The binder covered a patch made of a short strand, the loop leading into it and neighbouring helices on a DUF4258 domain-containing protein from Hyphomicrobiales. This surface mixed hydrophobic side chains, exposed backbone and several positive charges. All structures and binding outcomes described here were computed, and none was measured.

Target sequence: MSEPPEIKLVDLAEPWNPAQATERIRSIAKGVYDLAYKRHALKQLDDRSLIMGDLTFLLKNGFVYEPGVSATRPPFWKYQIQCTTPNSKNREVRAVVIPDWKRKGIKVVTVMWADEPVQGG

Starting binder sequence: MSKEEIVEKMLESLKKRGVKLSKEEEEDFKLIARAQLEYLKDIASKIEKDRAKDYIISQFVMNFADEPELVALNMEKVVKENIKDIIEFVFSQ

Predicted complex (target, then binder):
Amino acid sequence: MSEPPEIKLVDLAEPWNPAQATERIRSIAKGVYDLAYKRHALKQLDDRSLIMGDLTFLLKNGFVYEPGVSATRPPFWKYQIQCTTPNSKNREVRAVVIPDWKRKGIKVVTVMWADEPVQGG
Amino acid sequence: MSKEEIVEKMLESLKKRGVKLSKEEEEDFKLIARAQLEYLKDIASKIEKDRAKDYIISQFVMNFADEPELVALNMEKVVKENIKDIIEFVFSQ
Repeated sequence: MSEPPEIKLVDLAEPWNPAQATERIRSIAKGVYDLAYKRHALKQLDDRSLIMGDLTFLLKNGFVYEPGVSATRPPFWKYQIQCTTPNSKNREVRAVVIPDWKRKGIKVVTVMWADEPVQGG
Repeated sequence: MSKEEIVEKMLESLKKRGVKLSKEEEEDFKLIARAQLEYLKDIASKIEKDRAKDYIISQFVMNFADEPELVALNMEKVVKENIKDIIEFVFSQ
């Protein structure tokens, strides 16, 4: 007797736990997706001498260590994904993101060094 | 053509349509447009060529939706006017 795959019963309800968020954000980012970004996130990249390639690398390869928190507007949830990136000179970059599994989209709200406190939430 | 040259041409296309921007608004435009070109080039290998124009337009329109109204309203036309240069940049490699 083969066990049924959990995929057909997989709960995609948010908030995702860290392992789910890591896997699912990376999955979206490795395909063609709608990448949206707040202007201040782009300024935060530039202020840190990072480029878009660092952000996309982070979305494809990063890790989420904390469960999601509610975004300002329901039903969306925010996650903090982080890793070192090609231009980060071995410093971890963190992005606060809002994934959309159904639409295959990711909105980037904030970019920061992972060793900085999260600003304003 | 470099991404910087494309961004300047897009800005000129916007100005030809009568959109007036402050210096700060011009720098914001350049920041977003540059980032958009960088993203598209990063994922170019995954973009289906026969849908590339529509996808590129949709990405620019989406990411300029919160910018000043006259910029947002004209972004589709600005991208279409520069689409050949954008596609050449995105798929160069």

The 93-residue minibinder laid its second helix across target R39, L42, K43, M52 and T56, while its third helix followed target V32 to Y37. Each design made one or two replacements in the binder and was compared with the parent, meaning the best design up to that point.

## Design 1: position 62

Replacing M with Y at position 62 gave a predicted loss. In the third helix, the methionine had rested on target D34 and A36. Tyrosine kept both and reached target L35 and R103, and new contacts formed nearby, but binder E38 left target M52 and binder Q36 lost a backbone hydrogen bond to target Y37. Accommodating the ring may have disturbed the second helix's fit. The starting binder remained the parent.

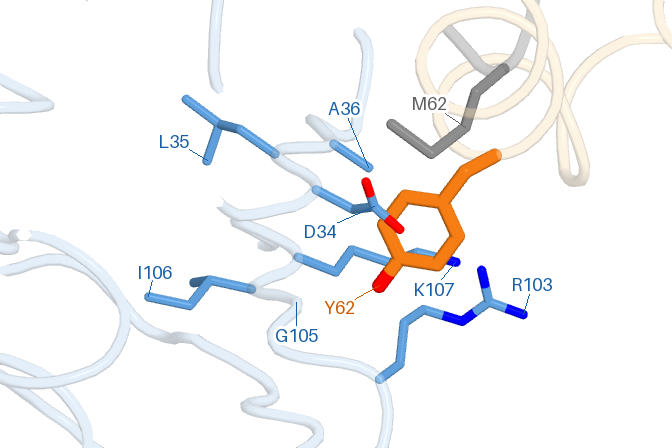
M to Y at position 62 near target D34, L35, A36 and R103, with the old side chain gray, the new one orange and target residues blue. Throughout, dashed lines are the polar contacts of just the one model drawn; the text goes by what most predictions agree on, which may be fewer bonds.

## Design 2: positions 28 and 46

The pairing of D to R at position 28 with K to R at position 46 came out behind in the prediction. At opposite ends of the second helix's contact face, both arginines met like charges. Binder R28 sat near target R39, giving up the aspartate's salt bridges to R39 and K43. Binder R46 hydrogen-bonded to the backbone of target A29 and K30 but approached K60, which lost its salt bridge to binder D42. Repulsion at either end could have contributed, and neither replacement was kept.

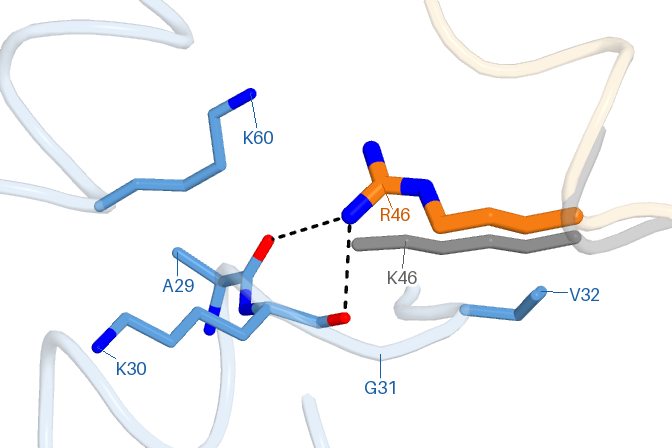
K to R at position 46, with target A29, K30, G31, V32 and K60.

## Design 3: positions 38 and 76

Together, E to A at position 38 and E to D at position 76 were predicted to boost binding. In the second helix, the glutamate had touched target M52 and hydrogen-bonded to its backbone. Alanine kept only the packing, and binder M62 gained contact with target L35. Position 76, in the fourth helix, had no lasting target contact in either form. A small nonpolar residue may have suited M52 better, although the two replacements were never separated. This design became the parent.

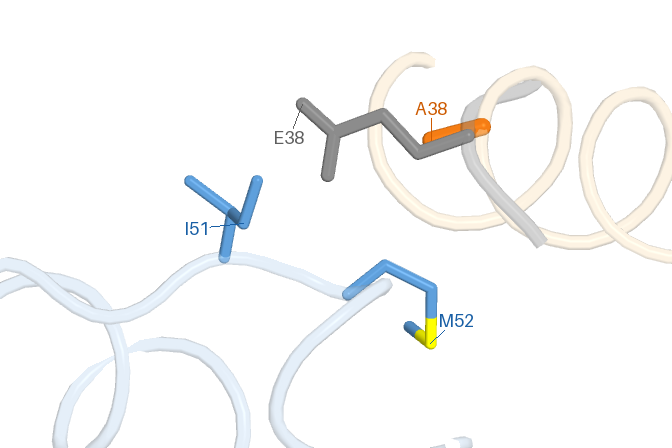
E to A at position 38, beside target I51 and M52.

## Design 4: position 63

A large predicted loss followed N to F at position 63. From the third helix, the asparagine had hydrogen-bonded to the backbone of target L35 and Y37. An amide can both donate and accept such bonds, whereas a phenyl ring is bulkier and has no comparable polar groups. The variant could not be placed reliably on the target and was dropped.

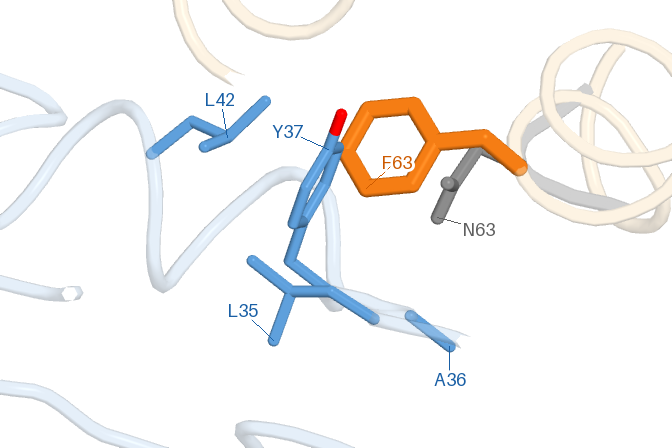
N to F at position 63, overlaid on the parent's pose near target L35, A36, Y37 and L42.

## Design 5: position 28

On its own, D to K at position 28 was predicted to diminish binding. Lysine still touched target R39, but put a positive charge where aspartate had formed salt bridges with R39 and K43. Binder M62 also lost contact with target L35. As with arginine earlier, charge reversal was a likely cause, and D28 stayed.

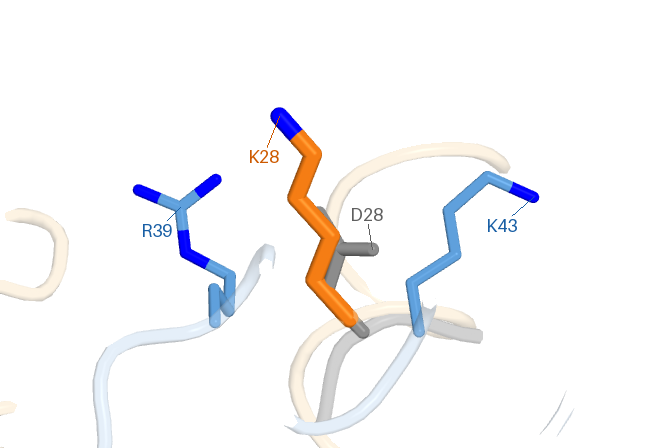
D to K at position 28, facing target R39 and K43.

## Design 6: position 46

Changing K to E at position 46 left predicted binding essentially level. The lysine had hydrogen-bonded to the backbone of target K30 and touched G31, while lying close to the like charge of K60. Glutamate only grazed target K30 and V32. Lost contacts and relieved repulsion may have cancelled, or this edge position may have mattered little. The parent kept K46.

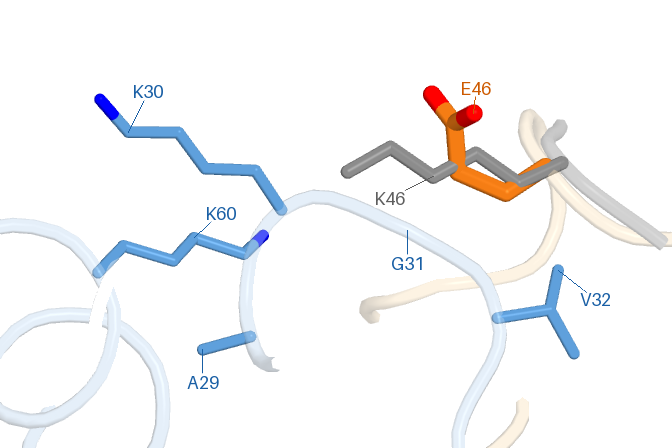
K to E at position 46, with target A29, K30, G31, V32 and K60.

## Design 7: positions 31 and 38

With L to F at position 31 and A to R at position 38, the design came out far behind in the prediction. The binder adopted a different pose. In the second helix, L31 had lain against target L42 and K43, whereas F31 met Y37, K38 and R39. Binder R38 found no stable partner in place of alanine's contact with target M52. Either larger side chain might have been incompatible with the original fit, and both were discarded.

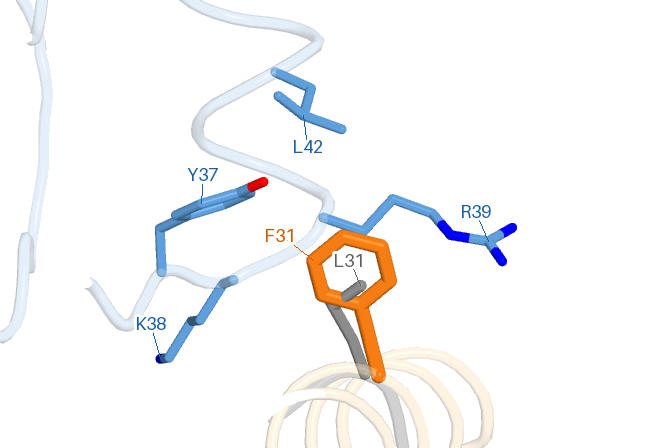
L to F at position 31, with the parent overlaid on the new pose near target Y37, K38, R39 and L42.

## Design 8: position 42

Lengthening D to E at position 42 brought a predicted gain. This second-helix residue kept its hydrogen bond to target T56 and now also packed against it. The salt bridge to target K60 disappeared, as did binder I32's contact with target L42, but binder K46 no longer sat near K60. The extra methylene may have improved the fit enough to outweigh the lost contacts. E42 was carried forward in the new parent.

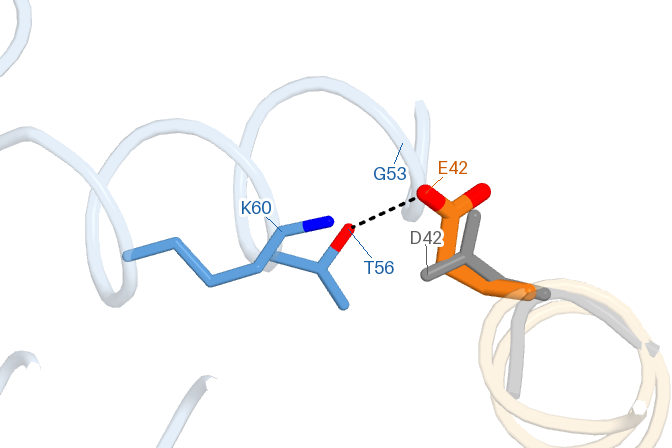
D to E at position 42, near target G53, T56 and K60.

## Design 9: positions 31 and 67

The prediction showed a loss for L to M at position 31 combined with E to F at position 67. Methionine preserved leucine's contacts with target L42 and K43 and added R39. In the loop after the third helix, F67 leaned on target R39 where glutamate had made a salt bridge. Losing that charge pair could explain the result despite added contacts elsewhere, but neither replacement was tested alone. The parent was unchanged.

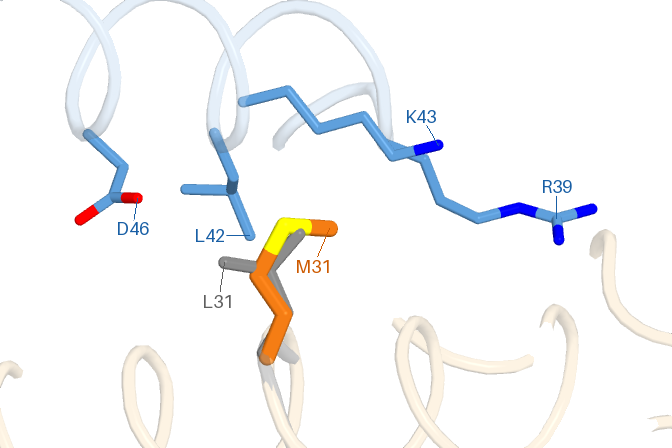
L to M at position 31, among target R39, L42, K43 and D46.

## Design 10: position 32

Swapping I to Q at position 32 was predicted to diminish binding sharply. The isoleucine, in the second helix, had packed against target R39. Glutamine retained that contact, added a hydrogen bond to R39 and touched target L42, while binder A35 lost contact with target Y37. Partly burying a polar amide may have cost more than the new bond returned. I32 was retained.

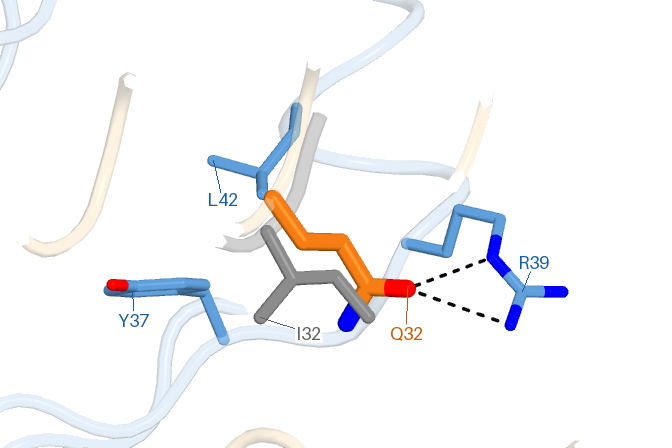
I to Q at position 32, with target Y37, R39 and L42.

## Design 11: position 28

The design carrying D to E at position 28 came out behind in the prediction. Glutamate made the same salt bridges to target R39 and K43, while binder I32 shifted from target R39 to L42. These contacts offered no clear explanation, though the result suggested that length mattered here as well as charge. The parent kept its aspartate.

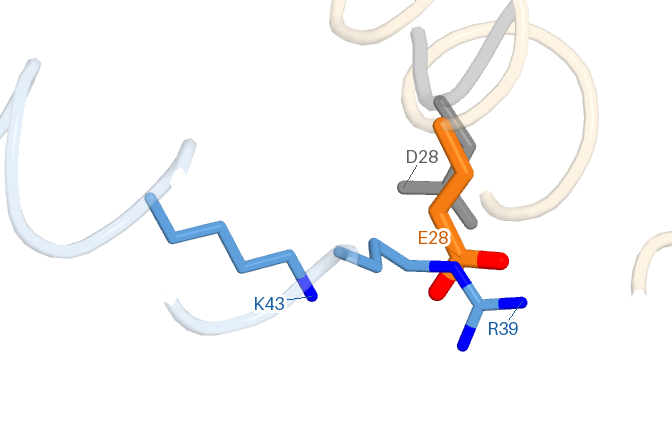
D to E at position 28, facing target R39 and K43.

## Design 12: position 62

For M to K at position 62, the outcome was a predicted loss. Lysine touched target D34 and A36 just as methionine had, and formed no salt bridge with D34. The contacts did not account for the difference, although a charged tip may have been harder to accommodate against the strand. The replacement was set aside.

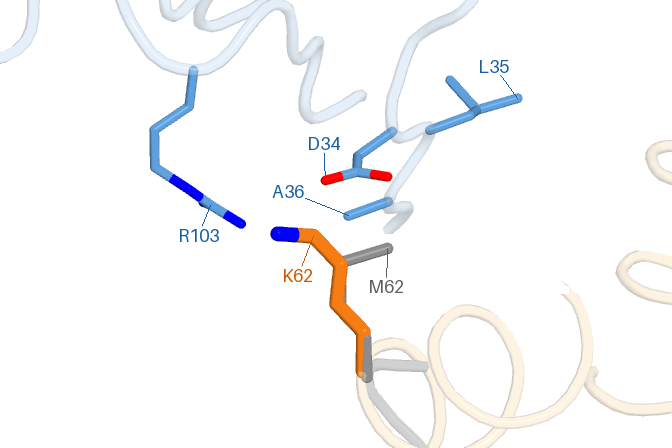
M to K at position 62, near target D34, L35, A36 and R103.

## Design 13: positions 36 and 39

Combining Q to L at position 36 with Y to E at position 39 produced a large predicted loss, with no dependable binding pose. In the middle of the second helix, Q36 had hydrogen-bonded to target Y37. Binder Y39 had nestled among target Y33, L35, M52 and T56 and bonded to the backbone of Y33. Leucine removed a polar side chain, and glutamate brought charge to a largely hydrophobic site. Either could have been responsible, and neither was kept.

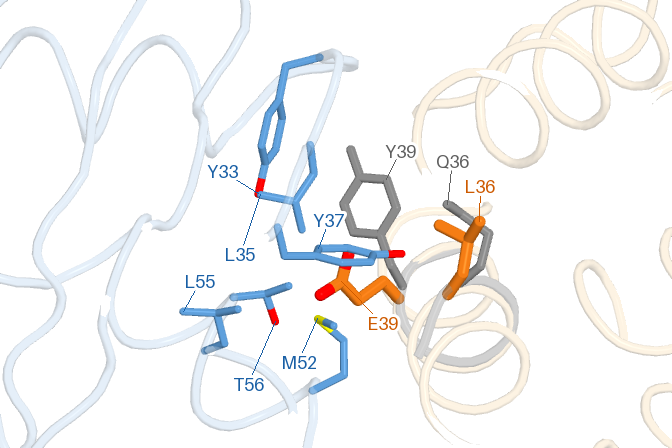
Q to L at position 36 and Y to E at position 39, overlaid on the parent's pose near target Y33, L35, Y37, M52 and T56.

## Design 14: position 35

Going from A to V at position 35 put the design far behind in the prediction. The alanine, in the second helix, had sat against target Y37 and L42. Valine touched both and reached target M52 as well. Its branched side chain may have crowded a tight space, and valine also favors helices less than alanine does. A35 stayed.

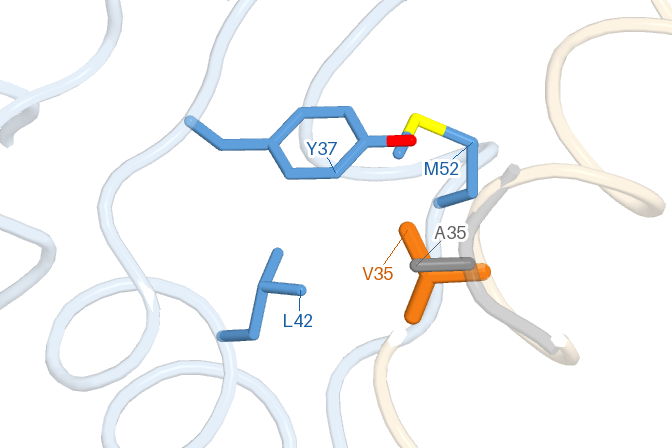
A to V at position 35, among target Y37, L42 and M52.

## Design 15: position 63

Introducing M in place of N at position 63 was predicted to diminish binding greatly. As with phenylalanine, no trustworthy pose emerged. Methionine is flexible, but it could not reproduce the amide's hydrogen bonds to the backbone of target L35 and Y37. Both results pointed to those bonds as an anchor, and N63 remained.

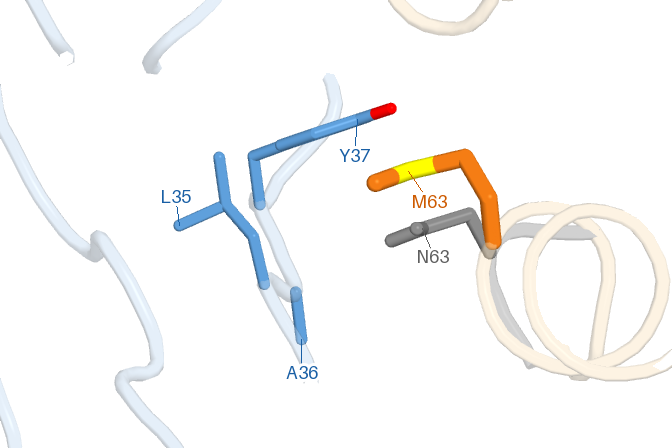
N to M at position 63, overlaid on the parent's pose near target L35, A36 and Y37.

## Design 16: position 62

Trimming M to G at position 62 led to a predicted loss. Without a side chain, the position no longer held target D34 and A36, although binder I32 regained contact with target L42. Glycine may also have loosened the third helix. The parent kept methionine, which had now fared better than aromatic, charged and minimal alternatives.

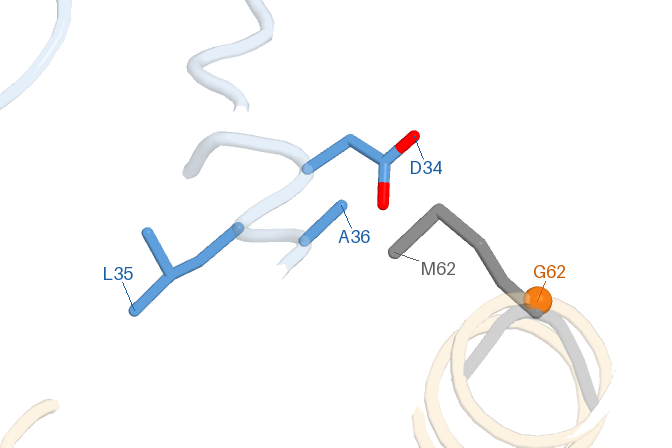
M to G at position 62, beside target D34, L35 and A36.

## Design 17: position 39

The replacement of Y with F at position 39 came out far ahead in the prediction. Removing the hydroxyl ended the hydrogen bond to the backbone of target Y33, but the ring still packed against Y33, L35, M52 and T56. Binder E42 gained contact with target G53, and binder Y55 with target Y33. The purely nonpolar ring probably settled more comfortably into this site, letting its neighbours close in. This design became the parent.

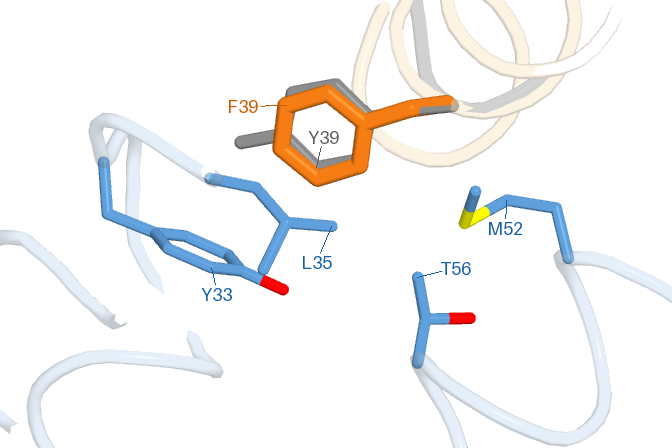
Y to F at position 39, among target Y33, L35, M52 and T56.

## Design 18: positions 31 and 42

Making L to K at position 31 alongside E to K at position 42 caused a large predicted loss, leaving the binder's placement uncertain. Binder L31 had packed against target L42 and K43, and binder E42 against target G53 and T56. In that pose, the lysines would have added positive charge near target K43 and K60, a plausible source of repulsion. Their separate effects were unknown, and neither was adopted.

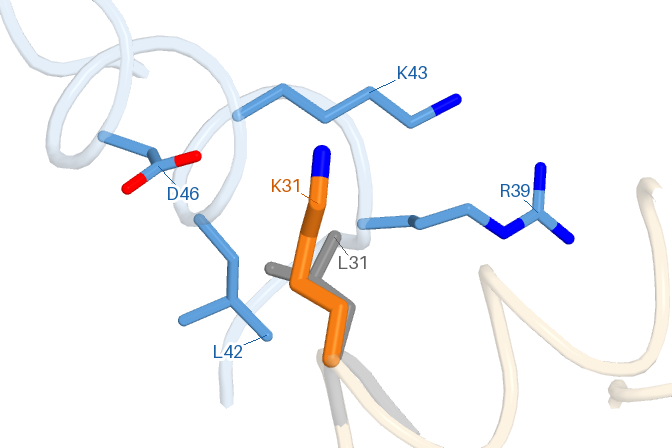
L to K at position 31, overlaid on the parent's pose near target R39, L42, K43 and D46.

## What the predictions favored

Design 17 was the best overall and came out far ahead of the starting binder in the prediction, with a confidently modelled interface. It carried E to A at position 38, Y to F at position 39, D to E at position 42 and E to D at position 76.

Final binder sequence: MSKEEIVEKMLESLKKRGVKLSKEEEEDFKLIARAQLAFLKEIASKIEKDRAKDYIISQFVMNFADEPELVALNMDKVVKENIKDIIEFVFSQ

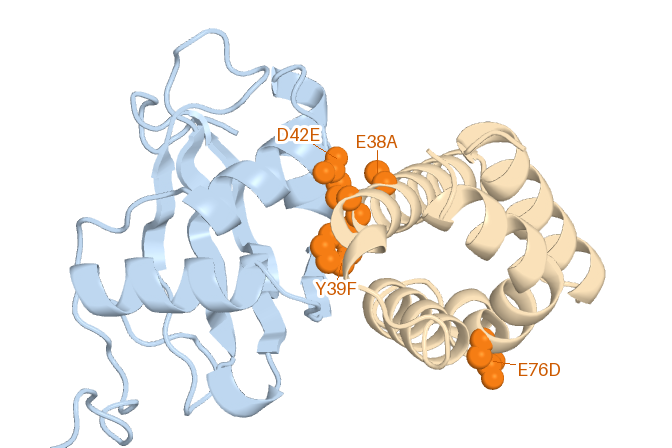
The final complex, with the target pale blue, the binder pale orange and side chains that differ from the start as orange spheres.

The predictions favored a closely fitted nonpolar centre, with binder F39 against target Y33, L35, M52 and T56, a small A35 against target Y37 and L42, and hydrophobic I32 alongside. Binder L31 and A38 completed this face, though their evidence came only from paired replacements.

Along the target strand, they favored N63 for backbone hydrogen bonds and M62 for packing, with binder Q36 and Y55 supplying further hydrogen bonds. Target R39 and K43 were best met by aspartate at position 28, with binder E67 also pairing with R39. Glutamate was preferred to aspartate at position 42, while position 46 tolerated either charge.

The changes to avoid were positive charge facing target R39 and K43, extra bulk at position 35, a polar amide at position 32 and hydrophobic substitutes for N63. Additional contacts alone did not ensure a predicted gain, and the largest gain came from giving up a hydrogen bond at a mostly nonpolar site.